# Side-chain swaps in a minibinder against an archease

An isoleucine stands out among the threonines and lysines on the strands that form this binding site. It belongs to the target, an archease domain-containing protein from Candidatus Woesearchaeota.

Target sequence: MPYKFLEDEAIADIAFEAEGKNLNDLFQSAAEATIVSMADPATIKNNITKIITKKANTIKELLFELIEEIIYLKDKDAIVFHSVTVEVNEEKKTCTATLTGDDINHETQALRNDVKAITMHYYTVEKTTDGWEAHIVLDI

Starting minibinder, 91 residues: GPLTYDEFKAKAEKGEITPDQQNEFVNNQYKELKVTRKEAKAFGISFVKSASKAAEDDKDSATQEDAFNIYVLVLVANMAGLREMKAAQRQ

Predicted starting complex, target first:
């Protein structure tokens, strides 16, 4: 009797680097890259608003938690995003973001990747002489 | 149904708002007030800046829950301003 082994592997990641002159710009760039990886924002309406607030022990943890929450909201509420605005307080290690978007509709939207998680693999956030930079890997 | 502005404010003052209720409140207020996309964008920018200022003025270390409760009160204050602006537009 014939049989066939099936390879049951998802070996797909998206990696990006984000930068900013300050933490607001860095977090903005990283959040934008994240939502863009999910869908083309030009095809997403602004019918829904989501607010995220986070406090962490380090800036590196803070950015991780912001991106993690964006992915969580996408999955929990079945939405994709049009825009994001972020404010960061470095001393207090807090951030607040407002996202706009719409319910997922594969008939009208240009969907890209089903982003599953942000990973700790190769995750970096570093201050540079000209500002900040981050390396981020999303599991898709 | 959804919380009115006054109901949300009362719960926010008691620290009884969840993140889901905060998000439902914002969207319901936008619908009730017929907020345009441009006005919603401006409100979101204003809110994150007000929240950042409130965090800066907080003199004690706060947990995630304490920080969230401060931000909900900022949202109540900013929404009052938006409601006044929309009321003035109706004359």
């Amino acid at each position: 009797m014939p049989y066939k082994f099936l390879e049951d592997e998802a070996i797909a990641d998206i990696a990006f680097e984000a930068e900013g002159k300050n933490l607001n710009d860095l977090f903005q760039s990283a959040a934008e890259a994240t939502i863009v990886s999910m869908a083309d924002p030009a095809t997403i309406k602004n019918n829904i608003t989501k607010i995220i607030t986070k406090k962490a022990n380090t800036i590196k943890e803070l950015l991780f938690e912001l991106i993690e929450e964006i992915i969580y909201l996408k999955d929990k509420d079945a939405i994709v995003f049009h825009s994001v605005t972020v404010e960061v307080n470095e001393e207090k290690k807090t951030c607040t973001a407002t996202l706009t978007g719409d319910d997922i509709n594969h008939e009208t939207q240009a969907l890209r990747n089903d982003v599953k998680a942000i990973t700790m693999h190769y995750y970096t956030v570093e201050k540079t002489t000209d500002g900040w930079e981050a390396h981020i890997v999303l599991d898709i | 149904g959804p919380l009115t502005y006054d109901e949300f404010k009362a719960k926010a003052e008691k620290g009884e708002i969840t993140p889901d209720q905060q998000n439902e409140f914002v969207n319901n207020q936008y619908k009730e007030l017929k907020v345009t996309r441009k006005e919603a964008k401006a409100f979101g920018i204003s809110f994150v800046k007000s929240a950042s200022k409130a965090a800066e003025d907080d003199k004690d270390s706060a947990t995630q829950e304490d920080a969230f409760n401060i931000y909900v009160l900022v949202l109540v204050a900013n929404m009052a301003g938006l409601r006044e602006m929309k009321a003035a537009q109706r004359q």

That isoleucine, Ile51, meets the binder's second, third and fourth helices. Each step below swaps one or more binder residues in the incumbent, the best design so far, and is compared with it. All structures and outcomes here are computed predictions rather than laboratory measurements.

## Step 1: Leu48, His68 and Leu71

What comes of leucine in place of Val48, histidine in place of Phe68 and leucine in place of Tyr71?

The variant ranks far worse, with no reliable binding pose. Val48, on helix 3, lay against target Glu87, Thr96 and Ala97. On helix 4, Phe68 grazed target Thr53, while Tyr71 rested on it and hydrogen-bonded to Thr94. Leucine cannot make that bond, but no single swap can be blamed.

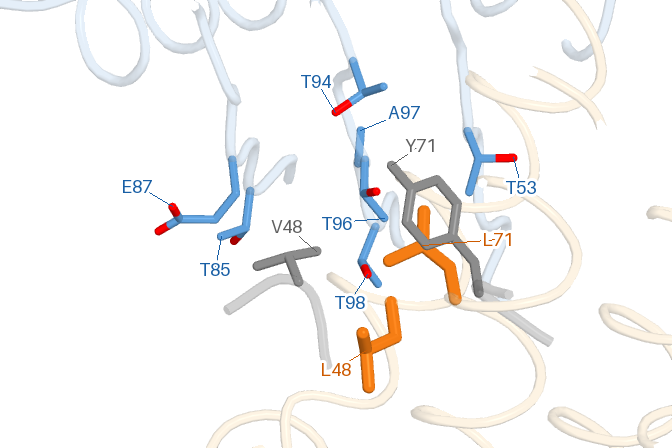
Leucines in place of Val48 and Tyr71, overlaid on the earlier pose, with old side chains gray, new ones orange and target residues, including Thr53, Glu87 and Thr94, blue. Only one of the repeated predictions is pictured each time, with dashes for its possible hydrogen bonds; the text goes by what most predictions agree on, which may be fewer bonds.

## Step 2: Leu26

How does leucine in place of Val26 fare?

It is predicted to diminish binding sharply. The valine, on helix 2, sat against target Thr49, and the variant cannot be placed with confidence. Both side chains are hydrophobic, so leucine's extra length may be the trouble.

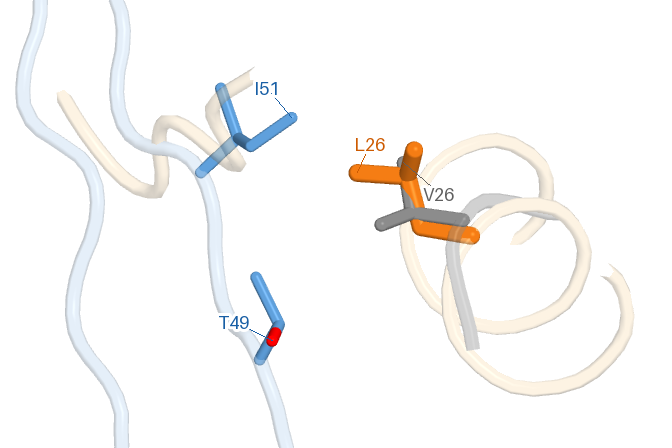
Leucine in place of Val26, overlaid on the earlier pose beside target Thr49 and Ile51.

## Step 3: His27, Trp37 and Ser44

What about histidine in place of Asn27, tryptophan in place of Arg37 and serine in place of Gly44?

Together they rank far worse and yield no convincing complex. Asn27, on helix 2, hydrogen-bonded to the backbone of target Thr49. On helix 3, Arg37 leaned on target Asn46 and Gly44 skimmed target Thr98. All three replacements are bulkier, so crowding is possible.

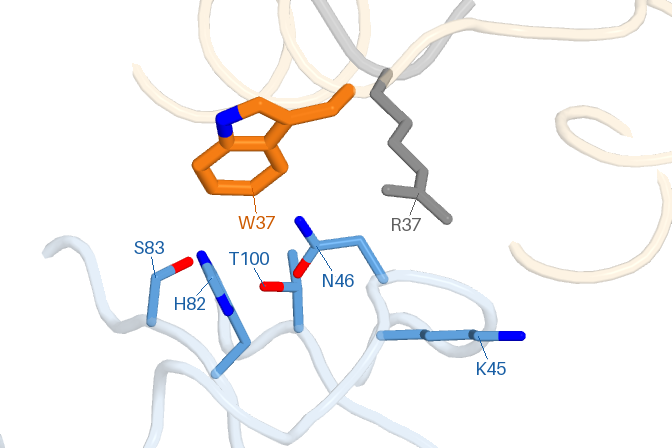
Tryptophan in place of Arg37, with target Lys45, Asn46 and His82.

## Step 4: His27

What does histidine in place of Asn27 do alone?

It is predicted to be strongly deleterious, leaving the pose uncertain. Asparagine both touched target Thr49 and bonded to its backbone, a geometry that histidine's ring probably cannot copy. This swap could suffice to explain the previous step.

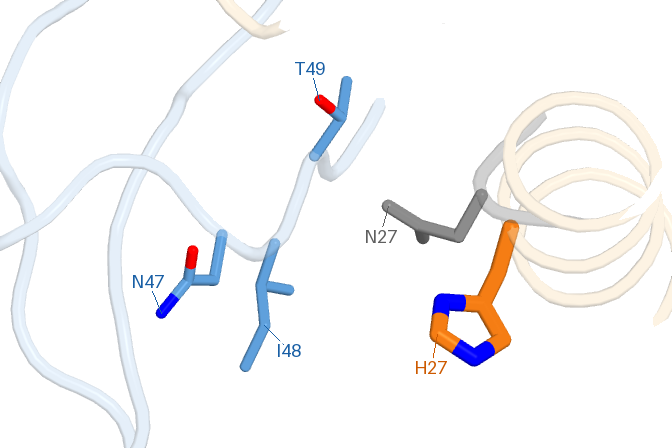
Histidine in place of Asn27, with target Asn47, Ile48 and Thr49.

## Step 5: Leu58

What follows from leucine in place of Asp58, in a binder loop?

The design ranks far better and becomes the incumbent. Either residue makes a backbone hydrogen bond to target Lys92, but binder Asp60 now gains a salt bridge to that lysine. Removing a neighboring negative charge may let the loop settle with Asp60 better placed.

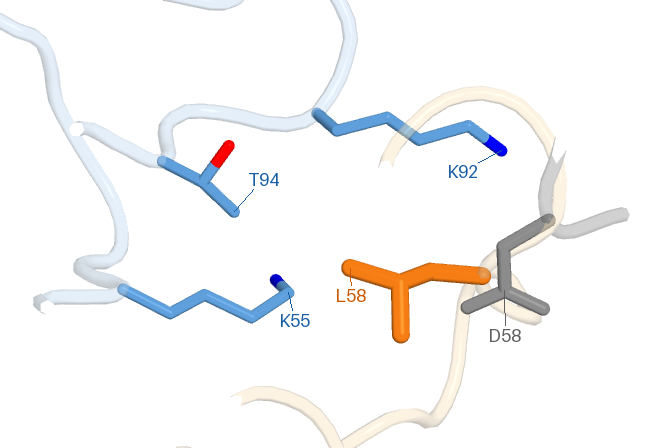
Leucine in place of Asp58, with target Lys55, Lys92 and Thr94.

## Step 6: Trp22

Does tryptophan in place of Gln22, on helix 2, help or hurt?

The variant is expected to be a much weaker binder. Glutamine lay against target Ile51, and tryptophan reaches Thr53 as well. However, binder Asn27 loses its packing against target Thr49, and binder Leu75 against Ile51, suggesting that the large ring pries neighboring contacts apart.

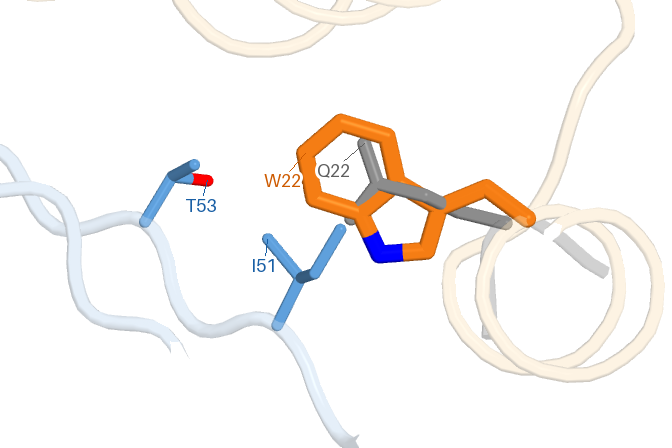
Tryptophan in place of Gln22, with target Ile51 and Thr53.

## Step 7: His22, Leu37 and Ile62

How do histidine in place of Gln22, leucine in place of Arg37 and isoleucine in place of Ala62 perform?

They rank far worse, and no dependable pose emerges. In the incumbent, Gln22 touches target Ile51, Arg37 meets target Asn46 and hydrogen-bonds to Asn47, and loop residue Ala62 brushes target Lys55. With separate patches altered at once, the cause stays open.

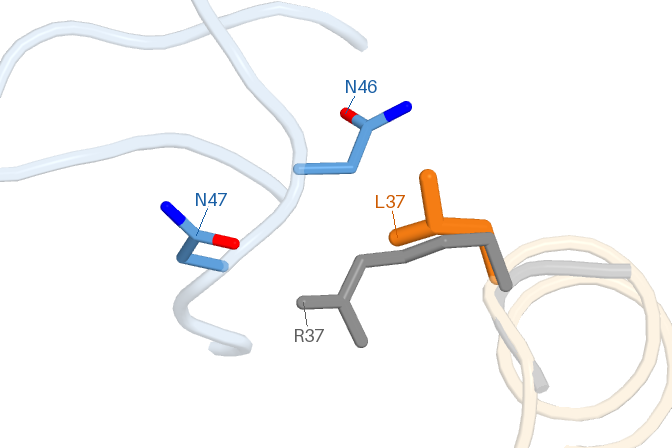
Leucine in place of Arg37, overlaid on the earlier pose beside target Asn46 and Asn47.

## Step 8: Lys58

What happens with lysine in place of Leu58?

Predicted binding is greatly diminished. The backbone bond to target Lys92 survives, but binder Ala55 loses touch with target Asn89. Both aspartate and lysine trail leucine, so this loop position seems to prefer a nonpolar side chain to either charge.

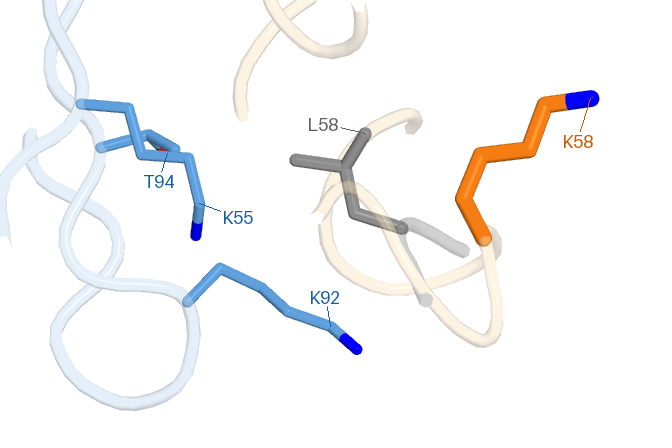
Lysine in place of Leu58, with target Lys55, Lys92 and Thr94.

## Step 9: Leu47, Val55 and Gly75

Where do leucine in place of Phe47, valine in place of Ala55 and glycine in place of Leu75 leave the design?

It ranks far worse, with its docking unresolved. Phe47 and Leu75 covered target Ile51 from helices 3 and 4, while Ala55 fitted against target Asn89 and Thr94. Lost hydrophobic cover, crowding by valine or a helix loosened by glycine could each contribute.

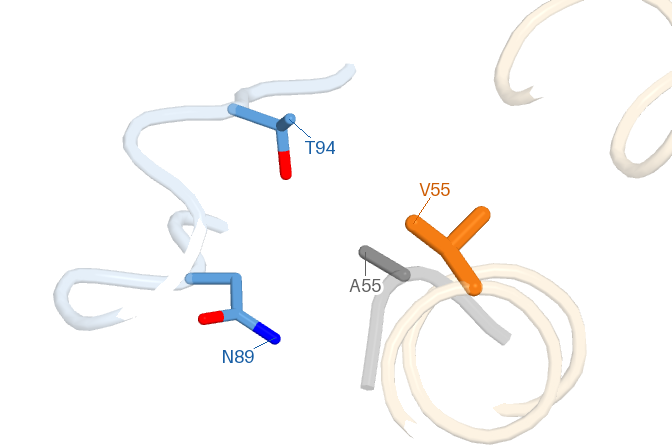
Valine in place of Ala55, with target Asn89 and Thr94.

## Step 10: Asp51

What is the effect of aspartate in place of the binder's Ala51?

The swap is predicted to be highly deleterious, with no trustworthy pose. Alanine's methyl group, on helix 3, sat against target Thr96. A larger, charged group is probably hard to bury there.

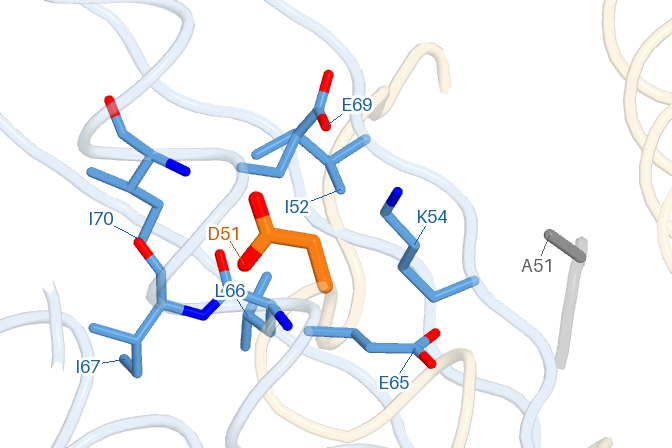
Aspartate in place of Ala51, overlaid on the earlier pose, with target residues including Ile52, Lys54 and Glu65.

## Step 11: Leu26, Ala48 and Ala71

What results from leucine in place of Val26, with alanines in place of Val48 and Tyr71?

A much weaker binder is expected, and its position is uncertain. The alanines shorten side chains that met target Glu87, Thr96 and Ala97, and Thr53 and Thr94, respectively. Leu26 already ranked far worse alone, so this says little about either alanine.

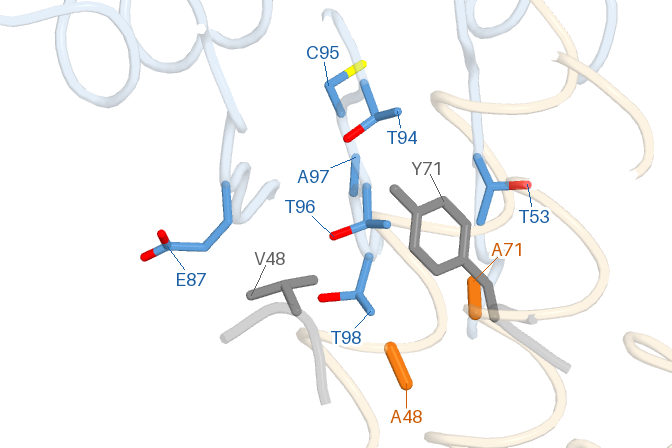
Alanines in place of Val48 and Tyr71, overlaid on the earlier pose near target Thr53, Glu87, Thr94 and Thr96.

## Step 12: Arg48

How does arginine in place of Val48 compare?

It ranks worse. Arginine still touches target Glu87 and Thr96 and adds hydrogen bonds to Thr85 and Thr98, but leaves Ala97. Although binder Leu58 now reaches target Lys55, binder Lys49, Ala51 and Ala55 lose their respective contacts with target Glu87, Thr96 and Asn89. The long side chain may unseat helix 3.

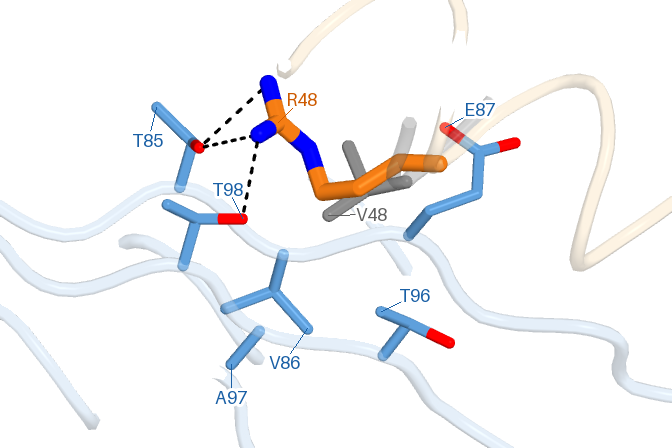
Arginine in place of Val48, with target Thr85, Glu87, Thr96 and Thr98.

## Step 13: Val37

What does valine in place of Arg37 bring?

It is predicted to boost binding and is carried forward. Valine keeps the contact with target Asn46 and gives up the hydrogen bond to Asn47. The contacts do not explain the gain, though shedding a flexible, positive side chain may suit this lysine-rich site.

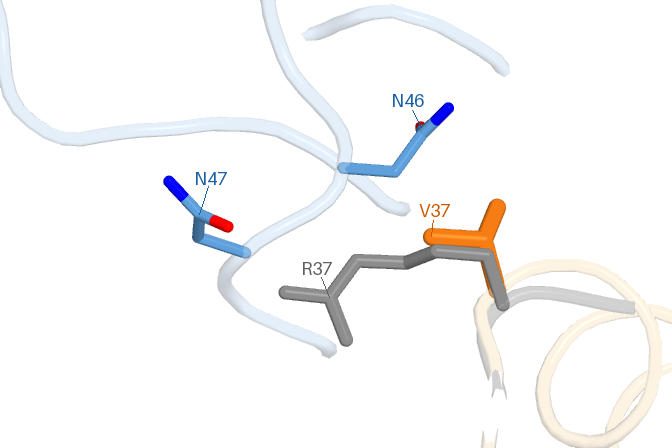
Valine in place of Arg37, with target Asn46 and Asn47.

## Step 14: Leu64

How does the design respond to leucine in place of Gln64?

It ranks far worse and lacks a credible pose. From helix 4, glutamine hydrogen-bonded to the backbone of target Thr53 and Lys55 while lying against Lys54. Leucine has no side-chain amide, so it likely removes an anchor.

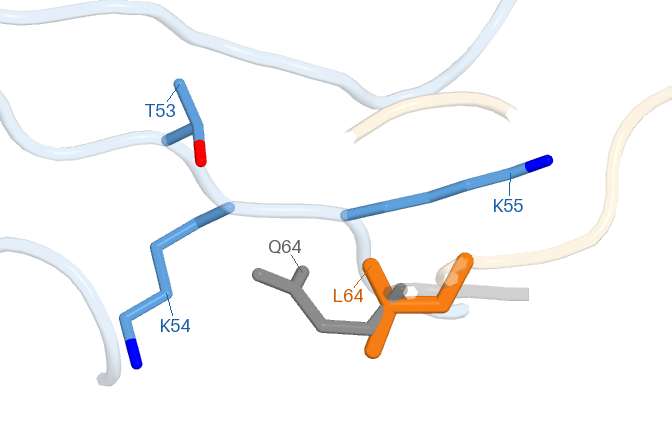
Leucine in place of Gln64, with target Thr53, Lys54 and Lys55.

## Step 15: Phe30, Asp56 and Ala71

What about phenylalanine in place of Tyr30, aspartate in place of Glu56 and alanine in place of Tyr71?

The trio is predicted to be beneficial and joins the incumbent. Phe30 keeps a ring against target Thr49. On helix 3, Asp56 hydrogen-bonds to target Asn89, which glutamate only grazed. Ala71 still touches target Thr53 but loses the bond to Thr94, and binder Phe47 gains target Thr98. Credit cannot be divided, though Tyr71's hydrogen bond appears dispensable here.

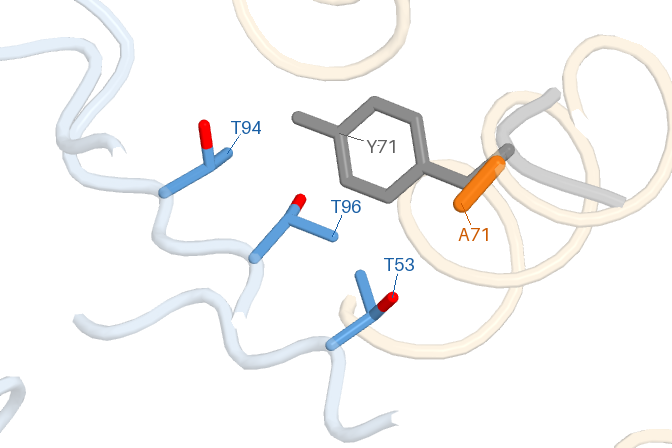
Alanine in place of Tyr71, with target Thr53, Thr94 and Thr96.

## Step 16: Met52

What comes of methionine in place of Ser52, on helix 3?

It is predicted to be neutral, so serine stays. The backbone hydrogen bond to target Asn89 persists, and methionine adds packing against Glu87 and Asn89. A nonpolar chain may gain little from such polar partners.

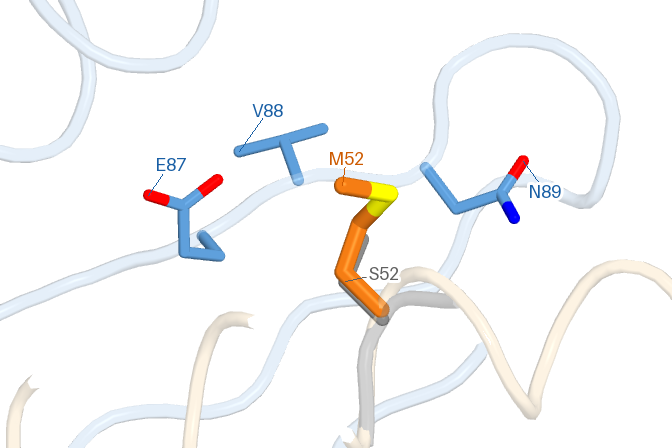
Methionine in place of Ser52, with target Glu87, Val88 and Asn89.

## Step 17: Asp26

How does aspartate in place of Val26 fare?

The variant ranks far worse, with no well-defined complex. In the present incumbent, valine rests on target Ile51, a poor partner for a carboxylate. Together with the leucine result, this suggests a position that needs both compactness and hydrophobicity.

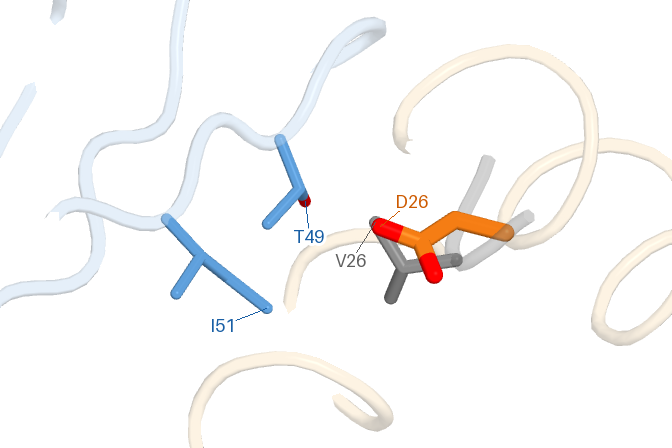
Aspartate in place of Val26, overlaid on the earlier pose beside target Thr49 and Ile51.

## Step 18: Met30

What does methionine in place of Phe30, on helix 2, do?

It ranks about the same, and phenylalanine stays. The ring lay against target Thr49, which methionine scarcely reaches, so that contact probably contributes little.

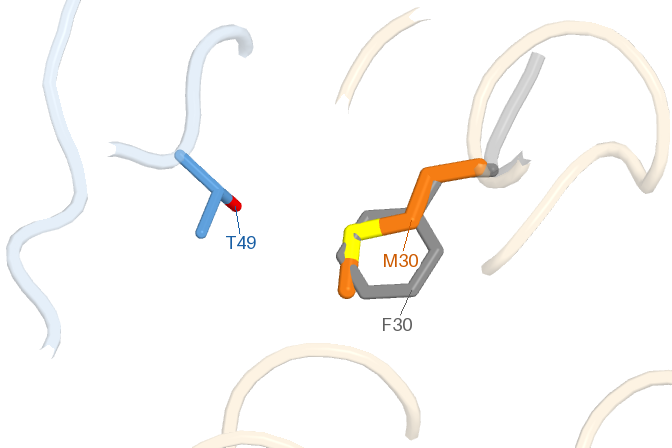
Methionine in place of Phe30, with target Thr49.

## The resulting design

The best design has leucine in place of Asp58, valine in place of Arg37, phenylalanine in place of Tyr30, aspartate in place of Glu56 and alanine in place of Tyr71. It ranks far better than the start, with a confidently predicted interface.

Final sequence: GPLTYDEFKAKAEKGEITPDQQNEFVNNQFKELKVTVKEAKAFGISFVKSASKAADDLKDSATQEDAFNIAVLVLVANMAGLREMKAAQRQ

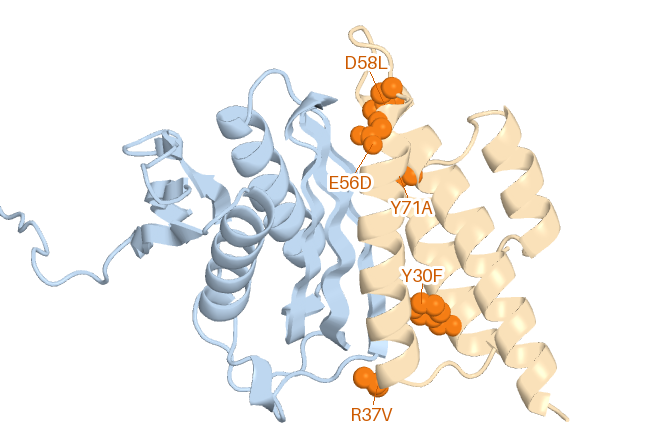
The final complex, target pale blue and binder pale orange, with side chains that differ from the start as orange spheres.

## What does this target want from a binder?

The predictions favor amides that hydrogen-bond to the target's strand backbone: binder Asn27 to Thr49, and binder Gln64 to Thr53 and Lys55. Around target Ile51, they favor a compact, hydrophobic Val26, accompanied in the best design by Gln22, Phe47 and Leu75. Against target Thr96, small nonpolar binder residues, Val48 and Ala51, do best.

Toward the edges, they prefer valine to arginine at binder position 37 and leucine at 58, with Asp60 pairing with target Lys92. Binder Phe30, Asp56 and Ala71 are supported only as a set, and positions 30 and 52 tolerate methionine.

They disfavor tryptophan at binder position 22, extra bulk at 26, replacing the amides at 27 and 64, and the charged residues tried at 26, 48, 51 and 58. A long side chain that adds contacts of its own can still rank worse when its neighbors lose theirs.